# Side-chain substitutions in a minibinder against an Imm26 family immunity protein

A helical tryptophan is the most distinctive residue of the site considered here, on an Imm26 family immunity protein from *Streptomyces phaeochromogenes*. Nearby lie strand-borne phenylalanines and loops containing methionine, leucine and proline.

Target sequence, possibly a single domain: MPLKRMKGQRRSHHVGDVFALRLEDSAYRFGRIVKIGESGPRGRFPGGILAYVYDVPAEAPEPDPGVLTPDRLLMPPFFTMNWAWNKGYFRTVAHEDLDPTHLLKQHCFYDASTDGYVDENDDLLPRRVEPCG

Starting minibinder, 81 residues: DRFIGNLTQSATVDGKTVEVPLFRKEKTGEFLYIIDVPDPDVDDVDPEPKITQKDDKTVVLTMNFLGETVDLTYDISKFDN

Predicted complex (target, then binder):
């Protein structure tokens, strides 16, 4: 299923941005930008956006940042690009400087090239850690 | 009601790359995809992306990116592990 589209938004993105999205039930959910990758020769993170999305439904695109905590993730952390905002799948609605309590203790992603698991910096992990993308 | 997975695949057209994570709803098995499409004027002119399950572990997302039809292939055996 696709996300529901809102009006597109072209803007600079920042760590700590809080964005809205709409699921099939037409309720809003919210996410945070937790990392923005630097351009590099590997290409995995050229402007890549690491995001959380929370299972906190709302009737309006007005987040309560106090409930956007990593124990309430709707899905594993994921990388995306600025086009989700341009197309209206995401829309930045607030900003809050990140605090360590906003973050998972360990990020985990499946890396098909090594058939293993890596963190957000592509450093190998000894084993899978939930939530894993 | 949460989603599992996040097997990101990418496509490159005209030197531009889109990364598309794929999730599966834990209770129903329904797939969710988040599409980063660089065309700001996509007011229902692009066909909706299509998911085809080819076998027990292989899912293909067919989508338009920058005027090209691209196929993204996911190994979904990793969603449950």
């Amino acid at each position: 299923m696709p996300l529901k589209r809102m009006k597109g938004q072209r803007r600079s993105h920042h760590v700590g941005d809080v964005f809205a999205l709409r699921l099939e039930d037409s309720a809003y959910r919210f996410g945070r930008i937790v990392k923005i990758g630097e351009s590099g020769p590997r290409g995995r993170f050229p402007g890549g956006i690491l995001a959380y999305v929370y299972d906190v439904p709302a009737e309006a695109p007005e987040p309560d940042p106090g409930v956007l905590t990593p124990d309430r993730l709707l899905m594993p952390p994921f990388f995306t690009m600025n086009w989700a905002w341009n197309k209206g799948y995401f829309r930045t609605v607030a900003h809050e400087d990140l605090d360590p309590t906003h973050l998972l203790k360990q990020h985990c992603f499946y890396d098909a090239s090594t058939d293993g698991y890596v963190d957000e910096n592509d450093d190998l992990l000894p084993r899978r850690v939930e939530p894993c993308g | 009601d949460r989603f599992i997975g996040n097997l990101t695949q990418s496509a490159t057209v005209d030197g531009k790359t889109v990364e598309v994570p794929l999730f599966r709803k834990e209770k129903t098995g329904e797939f969710l995809y988040i599409i980063d499409v660089p065309d700001p004027d996509v007011d229902d002119v692009d066909p909706e992306p299509k998911i085809t399950q080819k076998d027990d572990k292989t899912v293909v997302l067919t989508m338009n990116f920058l005027g090209e039809t691209v196929d993204l292939t996911y190994d979904i055996s990793k969603f449950d592990n």

Each design modified the best one so far, the incumbent, and was compared with it. All structures and binding effects are computed estimates that await experimental confirmation. Residues belong to the binder unless assigned to the target.

## Threonine in place of Pro21

Pro21, in the second strand, rested against target Phe78. Threonine in its place was predicted to improve binding, and this design became the incumbent. Thr21 only grazed target Phe79, so the benefit may have been internal: threonine suits a strand and restores the backbone NH that proline lacks.

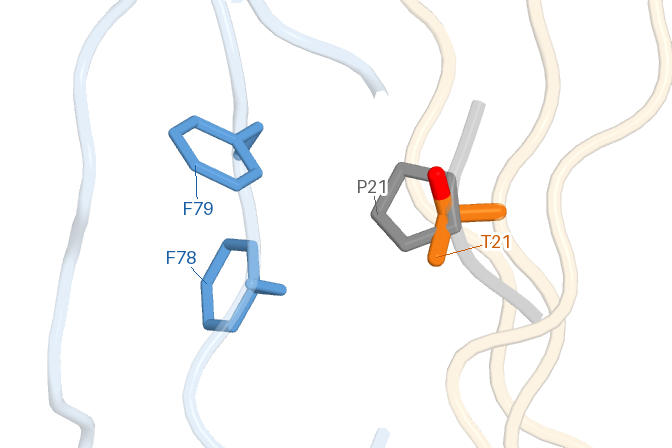
Threonine in place of Pro21 near target Phe78 and Phe79, with the old side chain gray, the new one orange and target residues blue. In every panel, a dashed line is a polar contact in that particular model; the text follows the consensus of the predictions, so the two can differ.

## Valine in place of Leu32, arginine in place of Asn81

Leu32, in the third strand, touched target Met1, Leu3 and Met75, while the terminal Asn81 made backbone hydrogen bonds to target Tyr117 and Arg128. The predicted effect was negative. Val32 reached only target Met1, and Arg81 met target Tyr110 but lost the Tyr117 bond. Either loss could have been responsible.

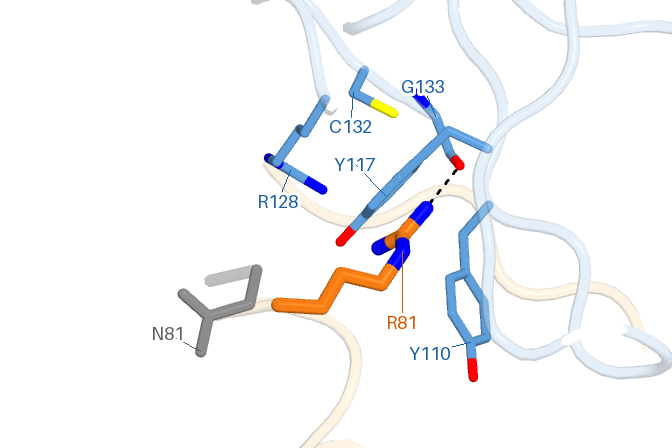
Arginine in place of Asn81, with target Tyr110, Tyr117 and Arg128.

## Methionine in place of Asp1

Asp1, at the amino terminus, barely reached target Leu74. Methionine left predicted binding essentially unchanged and was not adopted. It lay along target Leu73 through Pro76 and Pro131, a chemically suitable nonpolar surface, but these added contacts brought no evident advantage.

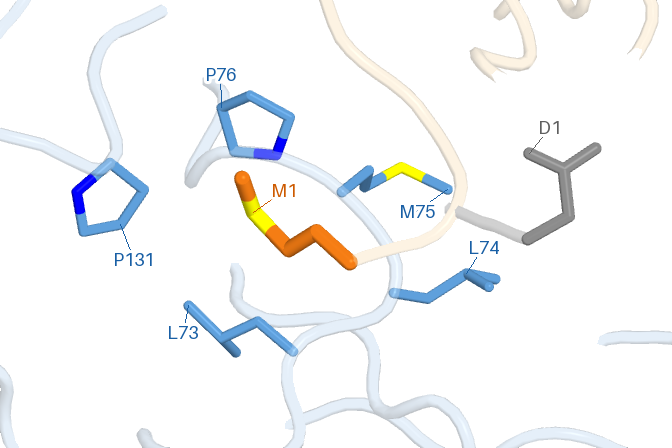
Methionine in place of Asp1, the old binder overlaid on the new pose, with target Leu73 through Pro76 and Pro131.

## Tyrosine in place of Glu19

Glu19, in the second strand, lay against target Phe45. Tyrosine was predicted to improve binding and was carried forward. It packed on target Pro46, and an aromatic ring probably suited this nonpolar loop segment better than a carboxylate, which is costly to shield from water.

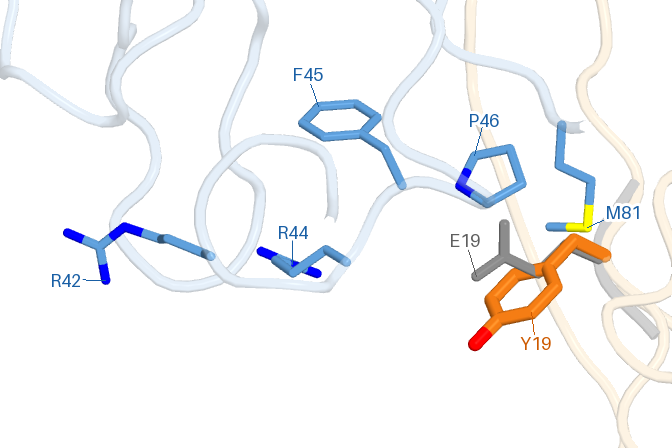
Tyrosine in place of Glu19, with target Arg44, Phe45, Pro46 and Met81.

## Valine in place of Gly5, lysine in place of Val37

Gly5, in a loop, skimmed target Pro76, Cys132 and Gly133; Val37, in the third strand, touched target Trp83. Together the substitutions were predicted to impair binding. Lys37 still met the tryptophan, but Val5 found no lasting partner, and Phe3 and Leu32 lost contact with target Met1 and Met75, respectively. Added bulk at either position may have shifted the fit.

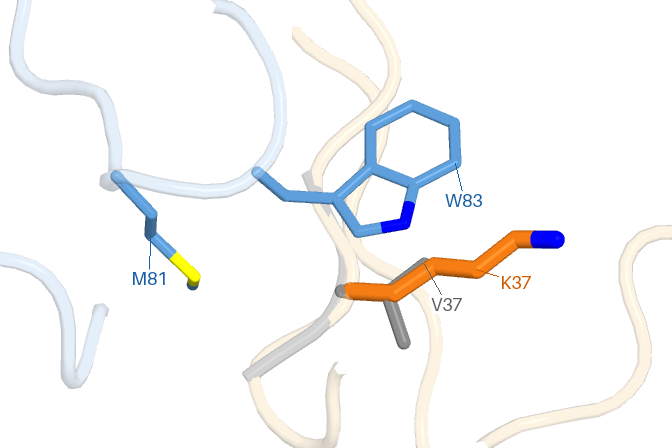
Lysine in place of Val37, with target Met81 and Trp83.

## Methionine in place of Arg2

Arg2, in the opening loop, lightly touched target Leu73 and Leu74. With methionine, the predicted effect was neutral, and the incumbent stood. Met2 covered target Leu73 through Pro76, yet wider nonpolar contact here again failed to register as a gain.

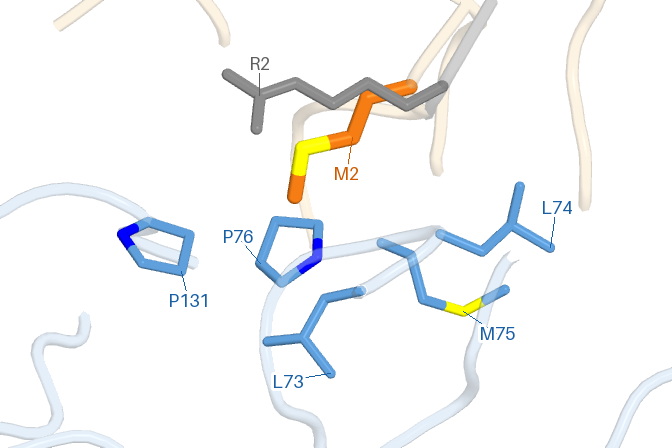
Methionine in place of Arg2, with target Leu73 through Pro76.

## Phenylalanine in place of Leu32, tyrosine in place of Asp39

Leu32 bridged target Met1, Leu3 and Met75, and the loop residue Asp39 brushed target Trp83. Predicted binding scarcely moved, and neither substitution was kept. Phe32 contacted target Pro2, Leu3 and Met75, while Tyr39 had no stable partner. Target Met1 exchanged its backbone bond with Phe31 for one with Pro47, suggesting that the target's terminus could rearrange around the ring.

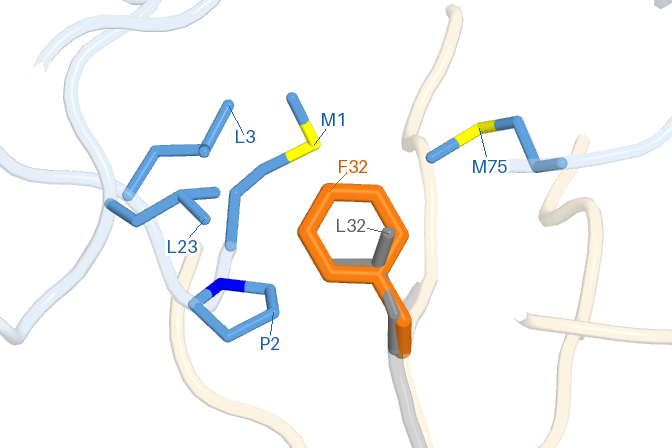
Phenylalanine in place of Leu32, with target Met1, Pro2, Leu3 and Met75.

## Isoleucine in place of Leu32, arginine in place of Tyr33

Beside Leu32 and its nonpolar partners, Tyr33 packed on target Met1 and Pro2. This pair was predicted to impair binding. Ile32 fell short of target Met75, as valine had, and Arg33 only grazed the target's terminus. Shorter reach at 32 or the missing ring at 33 could explain the result.

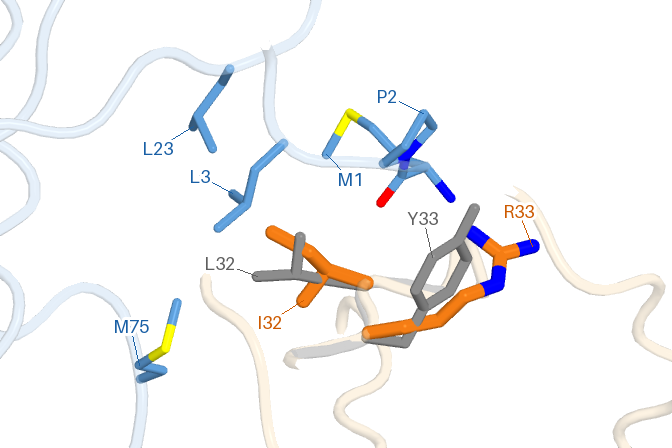
Isoleucine in place of Leu32 and arginine in place of Tyr33, with target Met1, Pro2, Leu3 and Met75.

## Arginine in place of Val37

Val37 sat against target Trp83. Arginine, introduced alone, had a negative predicted effect. It retained that contact, but Val45 lost target Trp83 and Glu48 lost target Pro2. A long side chain may have displaced the adjoining binder loop, which would also fit the lysine result.

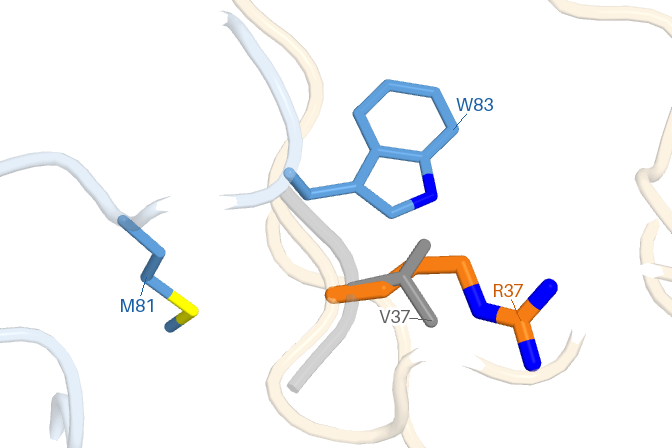
Arginine in place of Val37, with target Met81 and Trp83.

## Leucine in place of Gly5, glutamate in place of Thr8

Gly5 lay loosely near target Pro76, Cys132 and Gly133, and Thr8, in the first strand, just reached target Phe45. The design was predicted to impair binding. Glu8 formed a salt bridge with target Arg44, while Leu5 barely met target Pro76. The contacts do not explain the decline, although both designs that replaced Gly5 fared worse.

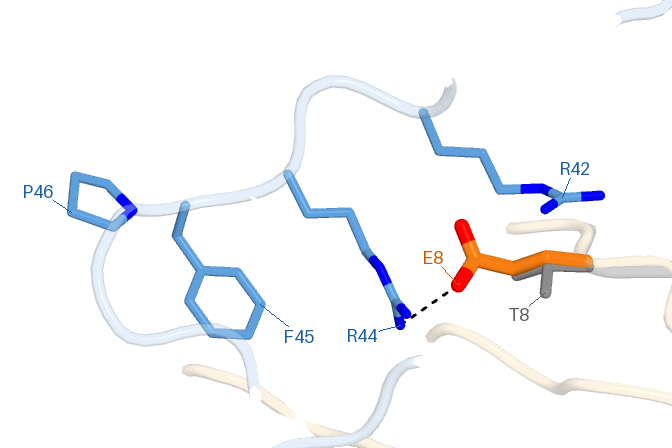
Glutamate in place of Thr8, with target Arg44 and Phe45.

## Asparagine in place of Lys25, serine in place of Asp36

Lys25, in the second strand, had no persistent target contact; Asp36, in the third, hydrogen-bonded to target Thr80 and the backbone of target Met81. The predicted effect was negligible, and both original residues stayed. Asn25 remained unengaged, while Ser36 touched target Phe45 and Met81 without those bonds. Perhaps they only just repaid the cost of burying aspartate.

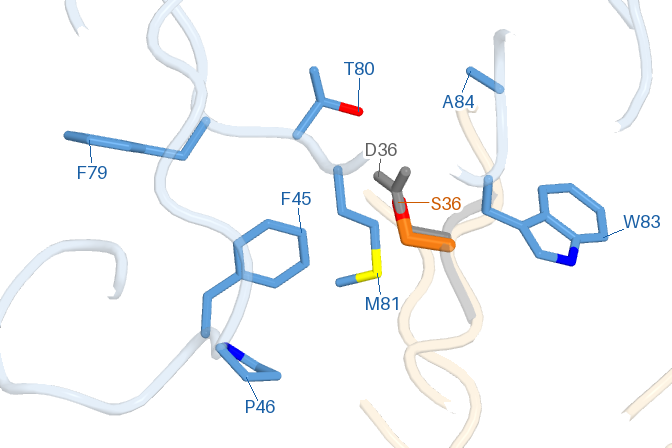
Serine in place of Asp36, with target Phe45, Thr80 and Met81.

## Phenylalanine in place of Tyr33, proline in place of Lys78

Tyr33 covered target Met1 and Pro2, while the loop residue Lys78 touched target Tyr110 and formed a salt bridge with target Asp115. No appreciable change in binding was predicted, so the incumbent remained. Both replacements preserved the packing, although Pro78 lost the salt bridge. Neither that charge pair nor the tyrosine hydroxyl appeared essential.

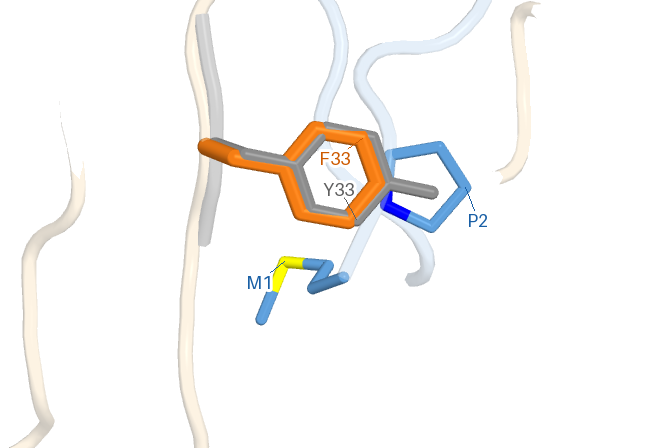
Phenylalanine in place of Tyr33, with target Met1 and Pro2.

## Methionine in place of Asp1, threonine in place of Pro38

Asp1 grazed target Asp55 and Leu74, and Pro38, just beyond the third strand, touched target Met81. The predicted effect was positive, and both substitutions entered the incumbent. Met1 again covered target Leu73 through Pro76 and Pro131, while Thr38 kept the proline's contact. Pro40 gained a backbone bond to target Asn86, and Asp41 a backbone bond to target Lys87 and a salt bridge with target Arg10.

Threonine may have freed this loop to settle against the target. Methionine alone had been neutral in an earlier background, but threonine was never tested separately, so the credit remained shared.

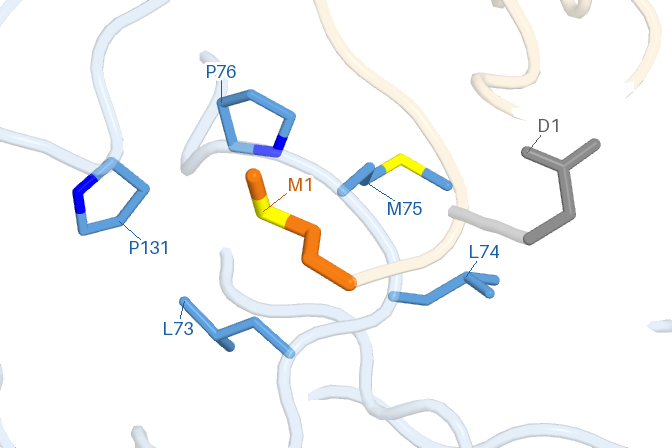
Methionine in place of Asp1, the old binder overlaid on the new pose, with target Leu73 through Pro76 and Pro131.

## Tyrosine in place of Ile35, leucine in place of Pro47

Ile35, in the third strand, contacted target Trp83, and the loop residue Pro47 skimmed target Pro2 and Tyr89. These substitutions were predicted to impair binding. Tyr35 still touched the tryptophan, Leu47 found no steady partner, and the links to target Asn86 and Arg10 disappeared. Either the larger ring or the loss of proline's rigidity may have disturbed the loop.

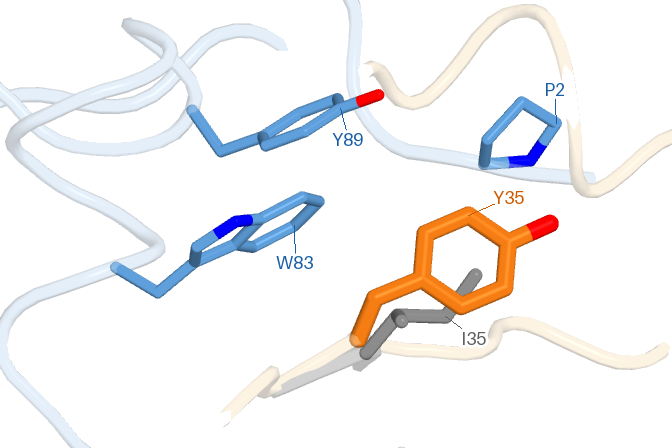
Tyrosine in place of Ile35, with target Pro2, Trp83 and Tyr89.

## Alanine in place of Val42, asparagine in place of Glu48

Within that loop, Val42 made backbone hydrogen bonds to target Trp83 and Lys87, and Glu48 lay on target Pro2. Predicted binding held level, and the pair was set aside. Ala42 kept the tryptophan bond but not the lysine bond, and Asn48 barely reached the proline. Backbone bonding needs no particular side chain, which may explain the tolerance at 42.

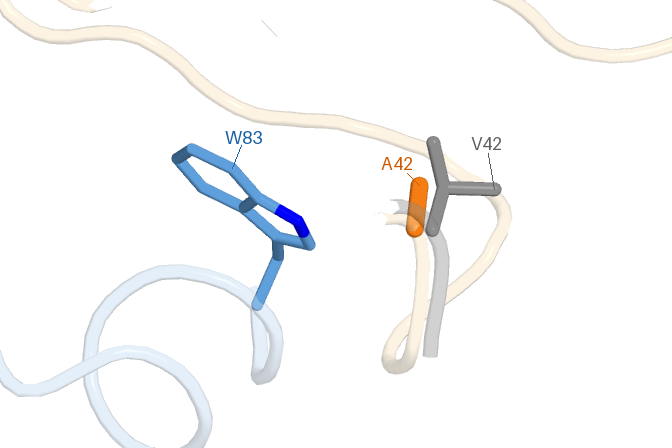
Alanine in place of Val42, with target Trp83.

## Glycine in place of Asn6, valine in place of Ile51

Asn6, in the first strand, hydrogen-bonded to the backbone of target Pro77 and touched target Phe78 and Gly133. Ile51, in the fourth, had no lasting target contact. The pair was predicted to improve binding and became the incumbent.

Gly6 merely brushed target Gly133 and Val51 stayed clear, but Leu7 gained contact with target Tyr110, and Tyr33 and Lys78 gained backbone bonds to target Met1 and Arg128, respectively. Removing the asparagine side chain may have allowed a closer fit, though an internal effect of valine could not be excluded.

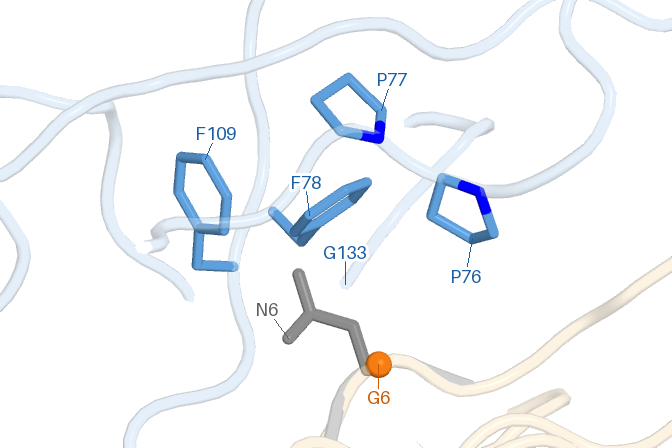
Glycine in place of Asn6, with target Pro76, Pro77, Phe78 and Gly133.

## Tyrosine in place of Val37, leucine in place of Lys78

Val37 touched target Trp83, and Lys78 engaged target Tyr110, Asp115 and Arg128. The predicted effect was negative. Leu78 lost only the salt bridge to target Asp115. Tyr37 met the tryptophan, but Ile35 and Val45 no longer did, and Asp41 lost its bond to target Lys87. Since the salt bridge had earlier seemed dispensable, crowding at 37 was the likelier cause.

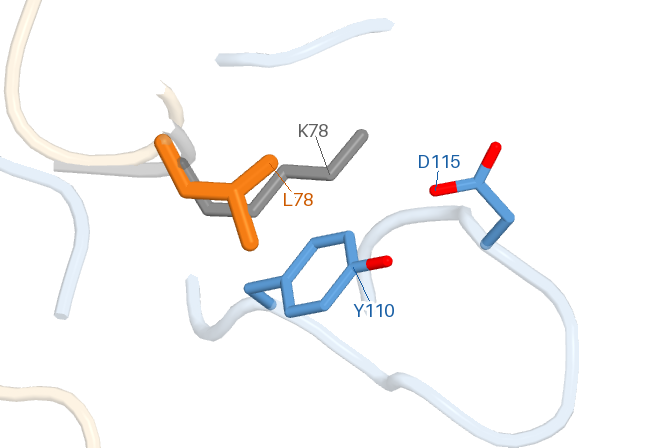
Leucine in place of Lys78, with target Tyr110 and Asp115.

## The resulting design

The best design carried Met1, Gly6, Tyr19, Thr21, Thr38 and Val51. It was predicted to bind far better than the starting minibinder, and its interface was modelled with confidence.

Final sequence: MRFIGGLTQSATVDGKTVYVTLFRKEKTGEFLYIIDVTDPDVDDVDPEPKVTQKDDKTVVLTMNFLGETVDLTYDISKFDN

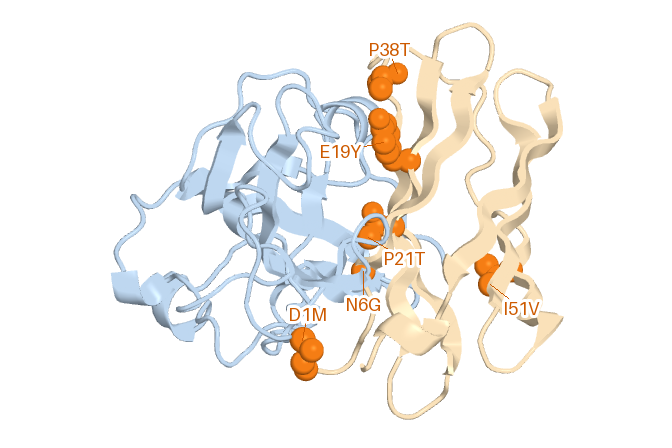
The final complex, with the target pale blue, the binder pale orange and side chains that differ from the start as orange spheres.

## What the predictions favored

Nonpolar side chains carried much of the modelled interface. Met1, Phe3 and Phe23 covered the target stretch from Leu73 to Phe78, and Ile34 met target Phe78 and Phe90. The target's amino terminus, held by backbone bonds from Phe31 and Tyr33, appeared to prefer an aromatic ring at 33 and leucine or phenylalanine at 32. Around target Trp83, the predictions favored compact aliphatic residues, Ile35 and Val37, with the following loop supplying polar links to target Arg10, Asn86 and Lys87.

Tyrosine at 19, finally lying on target Phe45 and Met81, and threonine at 21 were each favored individually. Methionine at 1 with threonine at 38, and glycine at 6 with valine at 51, were supported only as pairs.

The clearest thing to avoid was a long or bulky side chain at 37. Replacing Gly5, placing a beta-branched residue at 32, arginine at 33 or tyrosine at 35 also accompanied weaker predicted binding, though always alongside another substitution. Extra contacts alone were an unreliable guide, and the predictions tended to favor side chains that let their neighbors stay against the target.